The target is a DUF3006 domain-containing protein from Halobacteria.

Target sequence: MTTHVYTGVVDRIVDDTTAVILLERNGTTIEQLDVPKETLPTDGQHEGAVFEITVRFAIESMEYLPETEVDRKQAAQDRLDGLSKRLGESDDDAESTESQ

Starting antibody Fv, with heavy (HC) and light (LC) chains each numbered sequentially: VH: QVQLTESGPGLVAPSQSLSITCTVSGFSLTSNSVHWVRQPPGKGLEWLVVIWGDGVADYNSALKSRLSISKDNSKSQVFLKMNSLQTDDTAMYYCARFQSDSYWGQGTTLTVSS VL: DIELTQSPATLSVTPGDSVSLSCRASQSVDMFLHWYQQKSHESPRLLIKYAKTLQSGIPSRFSGSGSGTDFTLSINSVETEDFGMYFCQQKQTGILTFGGGTKLEIK

In silico complex, binder last:
Amino acid sequence: MTTHVYTGVVDRIVDDTTAVILLERNGTTIEQLDVPKETLPTDGQHEGAVFEITVRFAIESMEYLPETEVDRKQAAQDRLDGLSKRLGESDDDAESTESQ
Amino acid sequence: QVQLTESGPGLVAPSQSLSITCTVSGFSLTSNSVHWVRQPPGKGLEWLVVIWGDGVADYNSALKSRLSISKDNSKSQVFLKMNSLQTDDTAMYYCARFQSDSYWGQGTTLTVSS
Amino acid sequence: DIELTQSPATLSVTPGDSVSLSCRASQSVDMFLHWYQQKSHESPRLLIKYAKTLQSGIPSRFSGSGSGTDFTLSINSVETEDFGMYFCQQKQTGILTFGGGTKLEIK
């Protein structure tokens, strides 16, 4: 029996009550975890939040990773911006939409 | 629709090995876990093992030395093997997916008898 | 390993009675405790998830309470279809455990 450490990413919040978390290992989704939103750290109760989750038999810790969240959003935006430039679209002042 | 279906040998002699298959549909084995659970006649449920999307497994510690799990993602099949069967391994064997809902197969009976 | 202890082992009641079934964990499982019903010759059926959330399609006479180590499944006004086995399950990720079960039978 071992301690497992996952990266968890909030994929969506359903009915403002249930967080759908994708558990990742080595950058690959390996499981979906559906938990009450209230079980998440207060700062991470939103779509796109990223956690480090430690499990032995039950969740021992869930640490919100705000810098990793920002980095993932930026990487998604960079891919979107690359597509726009390849298709001849110009950047504009409009608010960019977070891609998932 | 999520479905799980077990198939196995039914009757096996003591000291032999069990090999049972769970065929799944409605979800991908590459990003979802599958569990095996057994239930001896008239008794409770005993969790055996989980296999994760990436193929890593975690086993019931009391049975770990006799169990192995594997899968074929392209055929949507999960395989459970148990060695050194004894008569008290007689049980209904279920594969299951535990998420926000719970999905169980219908189960397959294993009888270990001379 | 986390052990789940269910009590009583058997509960004999008359339809219309209200009952409570207990599940105690050997260490805290927070809210990650789920309840199943199993009727004879059937696979288990999820009733309550995360201690208190009623699964879709389950009658409102079922309810769950508790957190940490002590959990209760309540059935308000038992109906004849409710007789059978009841199991608690702890599950967050990966490794999981079932309780030994409570048999609800007609008196």

All structures and binding effects described here are inferred by computation, not observed in experiments.

## Mutant 1: LC T93H

LC Thr93, in CDR-L3, only grazes target Tyr6, Leu23, Leu33 and Val55. Versus the running best, here the starting design, LC T93H is predicted to bind worse and is not kept. The mutant has no reliable pose, so contacts cannot explain the loss.

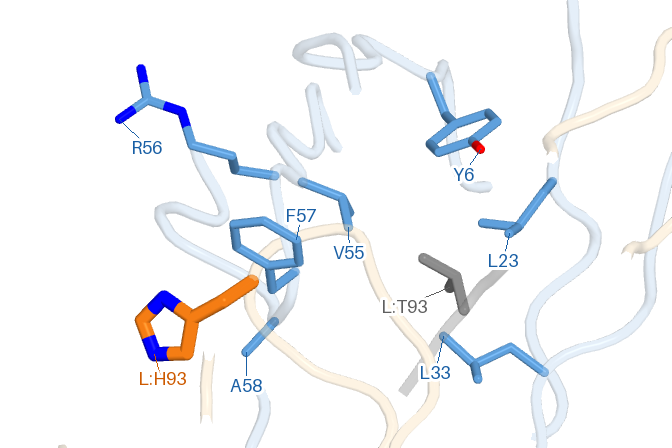
LC T93H overlaid on the earlier pose near target Tyr6, Leu23, Leu33 and Val55, with the old side chain gray, the new one orange and target residues blue. Only one of the repeated predictions is pictured each time, with dashes for its possible hydrogen bonds; the text counts only contacts that most of the models share.

## Mutant 2: HC S31N

HC Ser31, in CDR-H1, rests against target Thr29 and shares a backbone hydrogen bond with target Glu31. The predicted binding of the HC S31N variant is on par with that of the running best, which stands. Asparagine keeps the Thr29 contact but loses the hydrogen bond, apparently at little net cost.

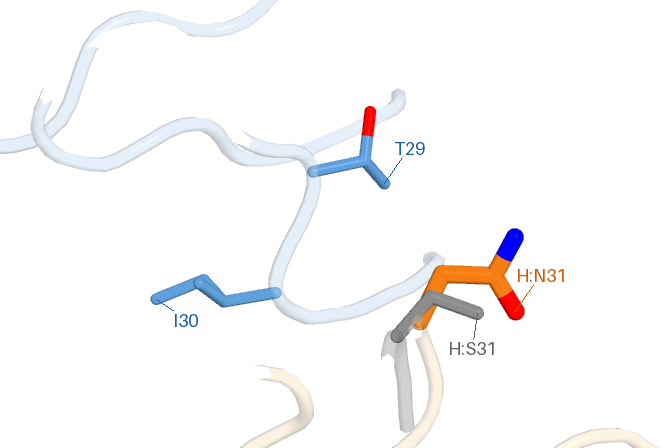
HC S31N beside target Thr29 and Ile30.

## Mutant 3: HC S31D

HC S31D puts a negative charge in place of the same serine, next to target Thr29 and Glu31. In models of the complex, this variant binds about as favorably as the running best, and serine stays. Aspartate likewise retains only the Thr29 contact, suggesting that this site tolerates several small polar side chains.

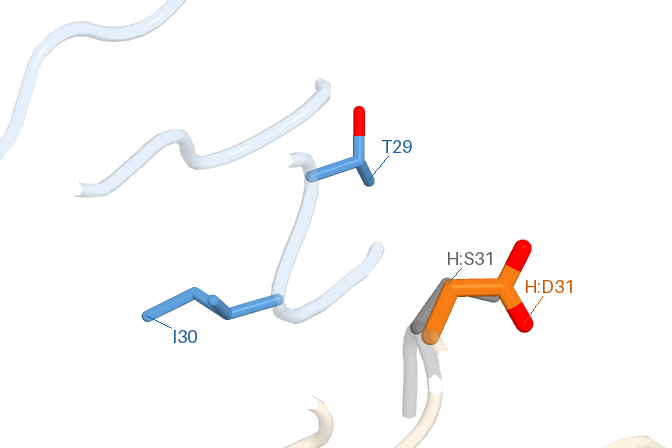
HC S31D beside target Thr29 and Ile30.

## Mutant 4: HC S31N, LC Q92D, LC T93H

HC S31N and LC T93H recur, now with LC Q92D. LC Gln92 lies against target Ala58 and Ile59 and hydrogen-bonds to the Ile59 backbone. Predicted affinity after these mutations is greatly improved, and all three are carried forward in the new running best.

The pose shifts. LC Asp92 contacts target Arg56 and Phe57, forming a salt bridge with the arginine. LC His93 meets target His4 and pairs backbone to backbone with Arg56. HC Asn31 touches target Leu22 and Thr29 and makes a backbone hydrogen bond with target Gln32.

Elsewhere, HC Asp54 gains contact with target Thr28 and a backbone bond to Thr29, and LC Gln27 gains a hydrogen bond to Arg56. HC Trp52 loses contact with target Tyr6, HC Asp58 its hydrogen bond to His4, and HC Gln99 its packing against Gln32.

The new charge pair plausibly helps anchor the shifted pose, but LC Q92D is never tested alone, so the gain belongs to the combination.

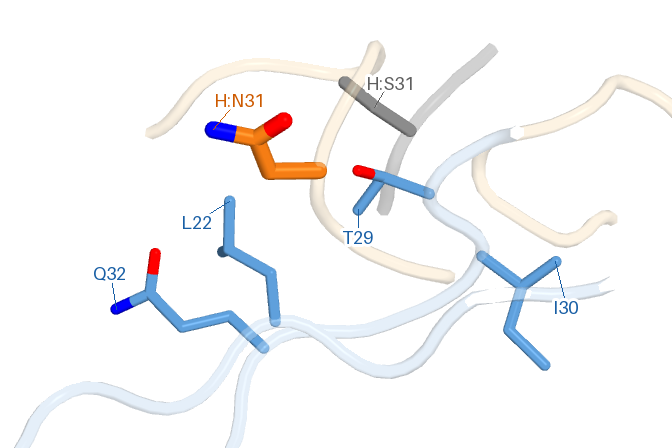
HC S31N with target Leu22, Thr29, Ile30 and Gln32.

## Mutant 5: HC G53W

HC Gly53, in CDR-H2, forms a backbone-to-backbone hydrogen bond with target Ile30. If HC G53W is introduced, binding is expected to weaken sharply, so glycine stays. No dependable pose emerges. Where two backbones approach this closely, there is probably no room for an indole ring.

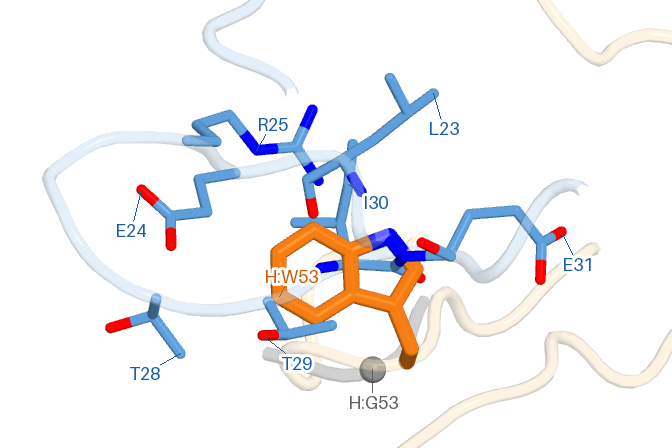
HC G53W overlaid on the earlier pose near target Arg25, Thr29 and Ile30.

## Mutant 6: HC N31A, HC G53R, LC F32R

HC Asn31 contacts target Leu22, Thr29 and Gln32, HC Gly53 bonds to target Ile30, and LC Phe32 sits against target Phe57 and Ala58. Computationally, the binder carrying all three mutations binds very unfavorably compared with the running best and is discarded. Its placement is uncertain. The arginines may crowd the backbone pairing and bring charge into a nonpolar contact, but the effects cannot be separated.

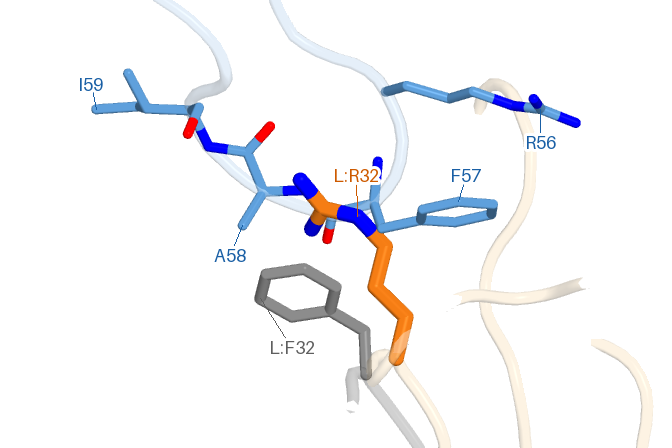
LC F32R overlaid on the earlier pose near target Arg56, Phe57, Ala58 and Ile59.

## Mutant 7: HC G53S, HC D54S, LC F32I

HC Gly53 and LC Phe32 change again, along with HC Asp54, which forms a salt bridge with target Arg25 and contacts target Thr28, Thr29 and Ile30. Versus the running best, this mutant is predicted to bind far worse and is dropped. It has no well-defined pose. Losing the charge pair is one possible cause, as is losing the glycine or the aromatic ring.

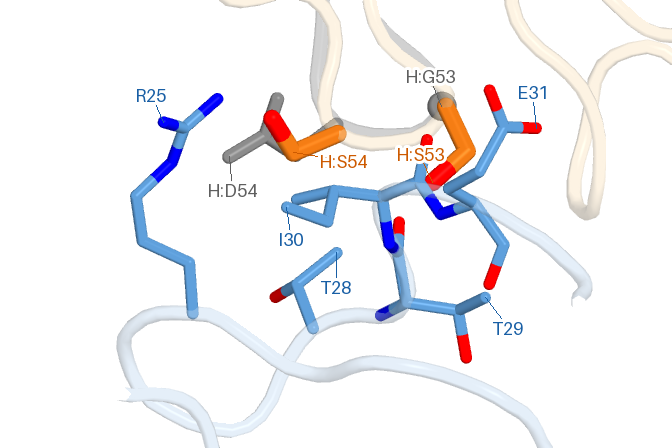
HC D54S and G53S overlaid on the earlier pose near target Arg25, Thr28, Thr29 and Ile30.

## Mutant 8: HC D54W, HC V56D, LC V29W

HC Asp54 and HC Val56 both engage target Arg25, while LC Val29 lies against target Phe57. The computed binding of this triple variant is much weaker than that of the running best, which stands. Its contacts cannot be assigned reliably. Removing the salt bridge and adding two bulky rings could disturb both chains' contacts, though no single cause is isolated.

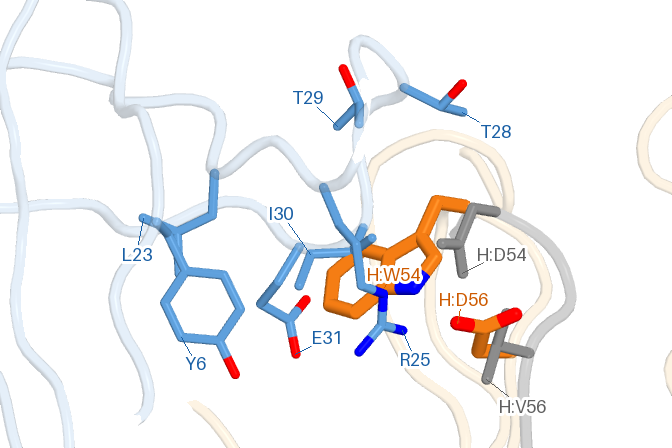
HC D54W and V56D overlaid on the earlier pose near target Arg25, Thr28 and Ile30.

## Mutant 9: LC S28F

LC Ser28, in CDR-L1, makes only marginal contact with target Phe57. In models of the complex, the LC S28F variant binds far less favorably than the running best and is not kept. The new ring also merely brushes Phe57, while target Arg56 loses both its hydrogen bond with LC Gln27 and its salt bridge with LC Asp92. The damage therefore appears to be indirect.

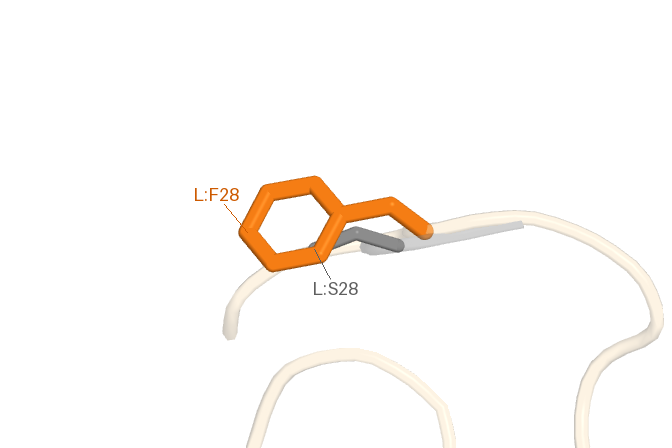
LC S28F, with the old binder overlaid on the new pose and no target residue close enough to draw.

## Mutant 10: HC N32Y, HC V56S, LC H93T

HC Asn32 skims target Ile30, Glu31 and Gln32, and HC Val56 contacts target Arg25. LC His93, reverted here to threonine, touches target His4 and bonds to the target Arg56 backbone. Predicted affinity after these mutations is greatly reduced, and none is retained. No clear pose results. The shifted pose may depend on the histidine, but either HC mutation could also be responsible.

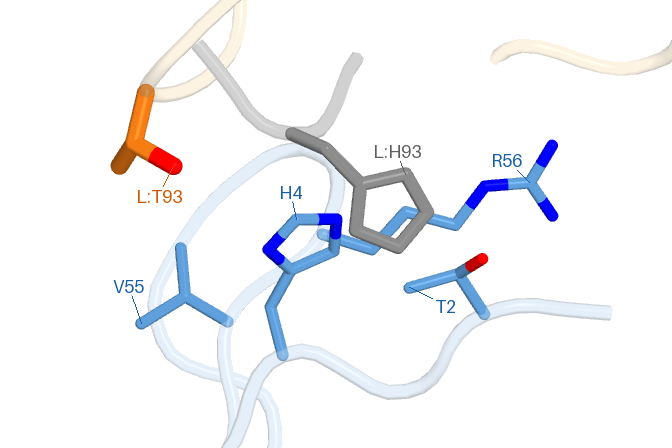
LC H93T overlaid on the earlier pose near target Thr2, His4, Val55 and Arg56.

## Mutant 11: LC M31Q

LC Met31 touches target Pro36 and Glu38 in the starting design but has no persistent target contact in the running best. If LC M31Q is introduced, binding is expected to improve, and this mutant becomes the running best. Glutamine has no persistent contact either, so contacts do not explain the gain. A polar amide may simply suit a site outside the interface better than methionine does.

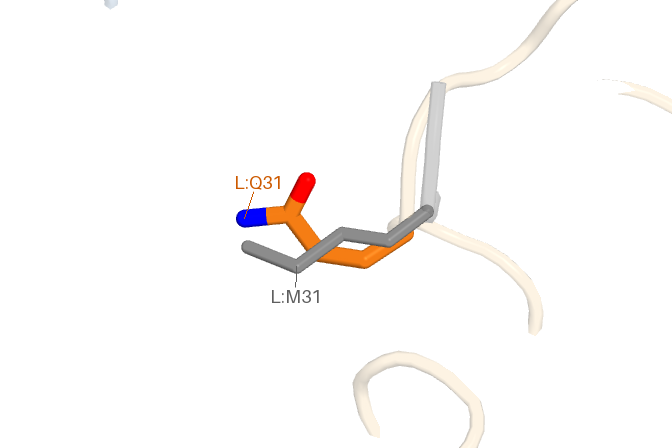
LC M31Q, with no target residue close enough to draw.

## Mutant 12: HC V56Y

HC Val56, in CDR-H2, rests against target Arg25. Computationally, the binder carrying HC V56Y binds comparably to the running best, and valine stays. Tyrosine keeps the same partner and adds no other, suggesting that a larger side chain fits here but offers little.

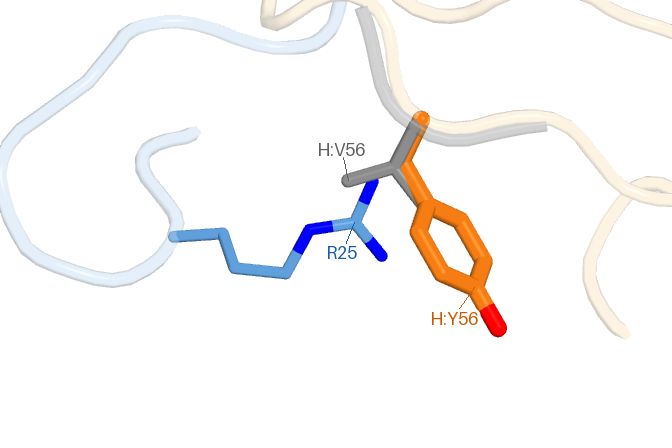
HC V56Y beside target Arg25.

## Mutant 13: LC Q27V

In the current running best, LC Gln27 only brushes target Arg56. Versus that design, LC Q27V is predicted to bind about equally well and is not adopted. Valine makes no lasting target contact, which implies that the glutamine contributes little at this stage.

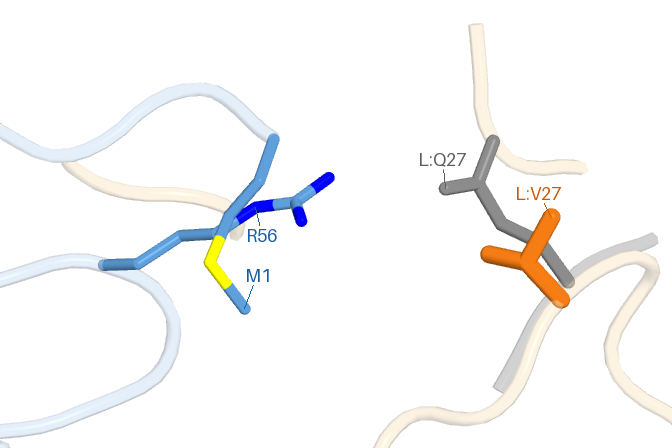
LC Q27V with target Met1 and Arg56.

## Mutant 14: HC W52R, HC Q99S, LC Q27R

HC Trp52 lies against target Ile30 and Glu31, HC Gln99 in CDR-H3 hydrogen-bonds to the target Gln32 backbone, and LC Gln27 grazes target Arg56. The modelled binding of this variant is much weaker than that of the running best, and it is discarded. The pose is unresolved. Lost aromatic packing, a side chain too short to reach Gln32, and charge repulsion near Arg56 are all possible causes.

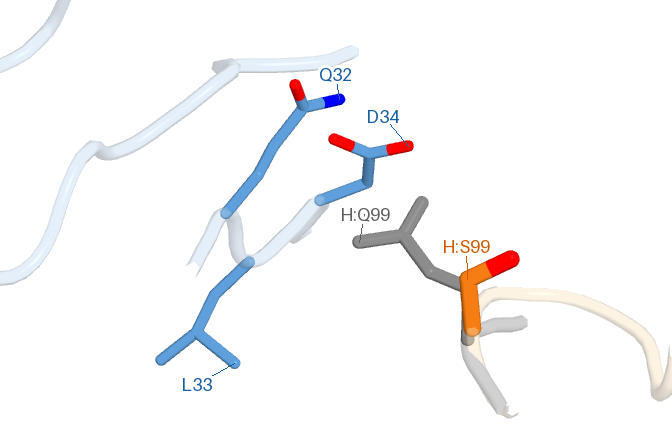
HC Q99S overlaid on the earlier pose near target Gln32, Leu33 and Asp34.

## Mutant 15: LC V29W

LC V29W, part of mutant 8, now alone replaces the valine that contacts target Phe57. In models of the complex, this variant binds far less favorably than the running best, so valine stays. It cannot be placed reliably. Tryptophan is probably too large for the space beside Phe57, or it may distort CDR-L1.

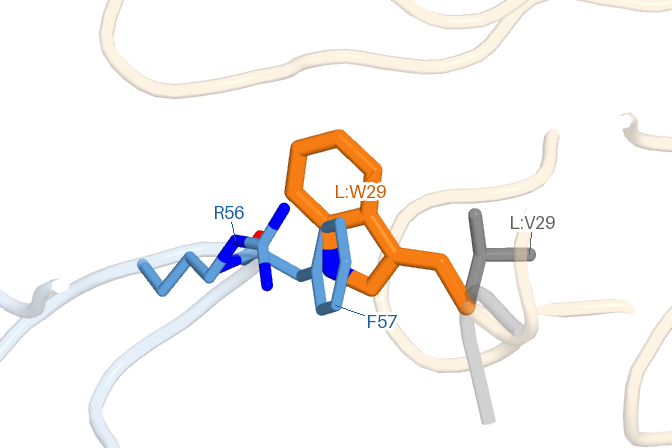
LC V29W overlaid on the earlier pose near target Arg56 and Phe57.

## Mutant 16: HC D54Y

HC Asp54 pairs with the charge of target Arg25 and touches target Thr28 and Ile30. Predicted affinity after HC D54Y is sharply reduced, and aspartate is retained. No trustworthy pose is found. Serine and tryptophan here also accompany large losses, albeit alongside other mutations. All three lack the negative charge, which points to the salt bridge more than to size alone.

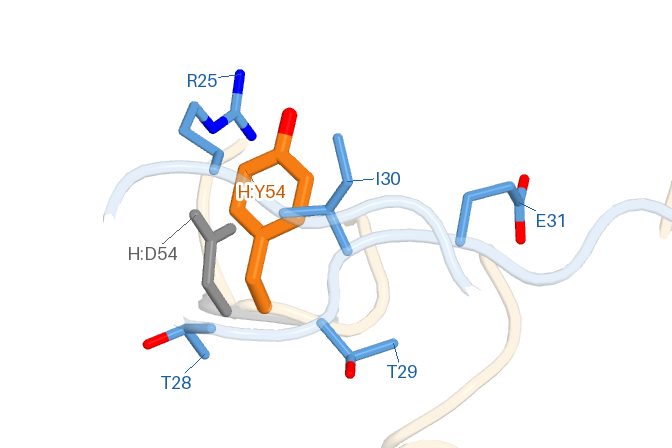
HC D54Y overlaid on the earlier pose near target Arg25, Thr28 and Ile30.

## Mutant 17: LC K91F

LC Lys91, in CDR-L3, has only glancing contact with target Arg56 and Phe57. If LC K91F is introduced, binding is expected to weaken greatly, so lysine stays. The mutant has no settled pose, and the lysine's slight contacts do not account for the loss. The ring might disturb the loop that presents LC Asp92 and His93.

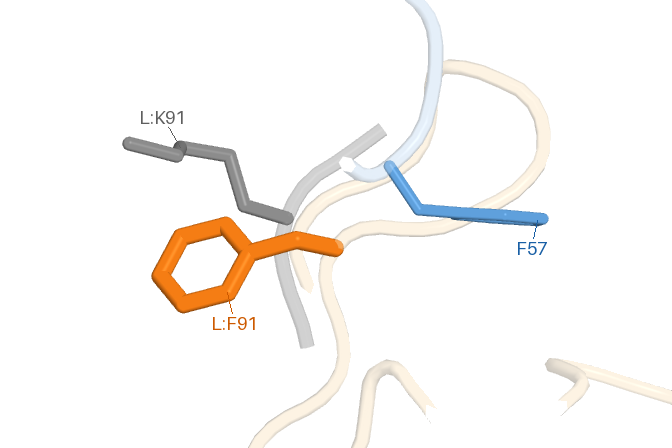
LC K91F overlaid on the earlier pose near target Phe57.

## Final design and target preferences

The overall best is mutant 11, which carries HC S31N, LC M31Q, LC Q92D and LC T93H. It is predicted to bind far better than the starting design, and its interface is modelled with confidence.

Final sequence: VH: QVQLTESGPGLVAPSQSLSITCTVSGFSLTNNSVHWVRQPPGKGLEWLVVIWGDGVADYNSALKSRLSISKDNSKSQVFLKMNSLQTDDTAMYYCARFQSDSYWGQGTTLTVSS VL: DIELTQSPATLSVTPGDSVSLSCRASQSVDQFLHWYQQKSHESPRLLIKYAKTLQSGIPSRFSGSGSGTDFTLSINSVETEDFGMYFCQQKDHGILTFGGGTKLEIK

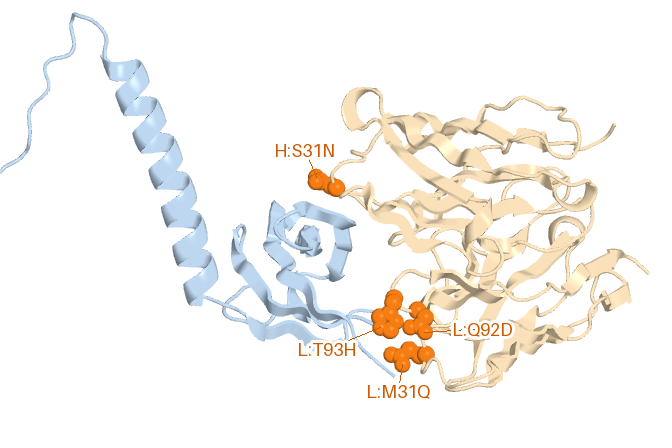
The final complex, with the target pale blue, the binder pale orange and side chains that differ from the start shown as orange spheres.

The predictions favor a binder that holds two parts of the target. Along the target strands spanning Leu22 to Gln32, they favor glycine at HC 53 for close backbone pairing with Ile30, and an acidic side chain at HC 54 opposite Arg25. HC Asn31, Ser33 and Gln99 add hydrogen bonds and HC Trp52 adds aromatic packing, although their separate contributions to the final pose are untested. HC 31 accepts small polar residues in the starting pose, and HC 56 accepts valine or tyrosine.

At the target loop from Arg56 to Ala58, the predictions favor LC Asp92 and His93 engaging Arg56, an arrangement obtained together with HC Asn31. Nonpolar LC Ile2, Val29 and Phe32 surround target Phe57. Off the interface, glutamine is preferred to methionine at LC 31.

The predictions argue against bulk at HC 53, against removing the charge at HC 54, and against large aromatic residues at LC 28, 29 or 91, even where the existing side chain hardly reaches the target.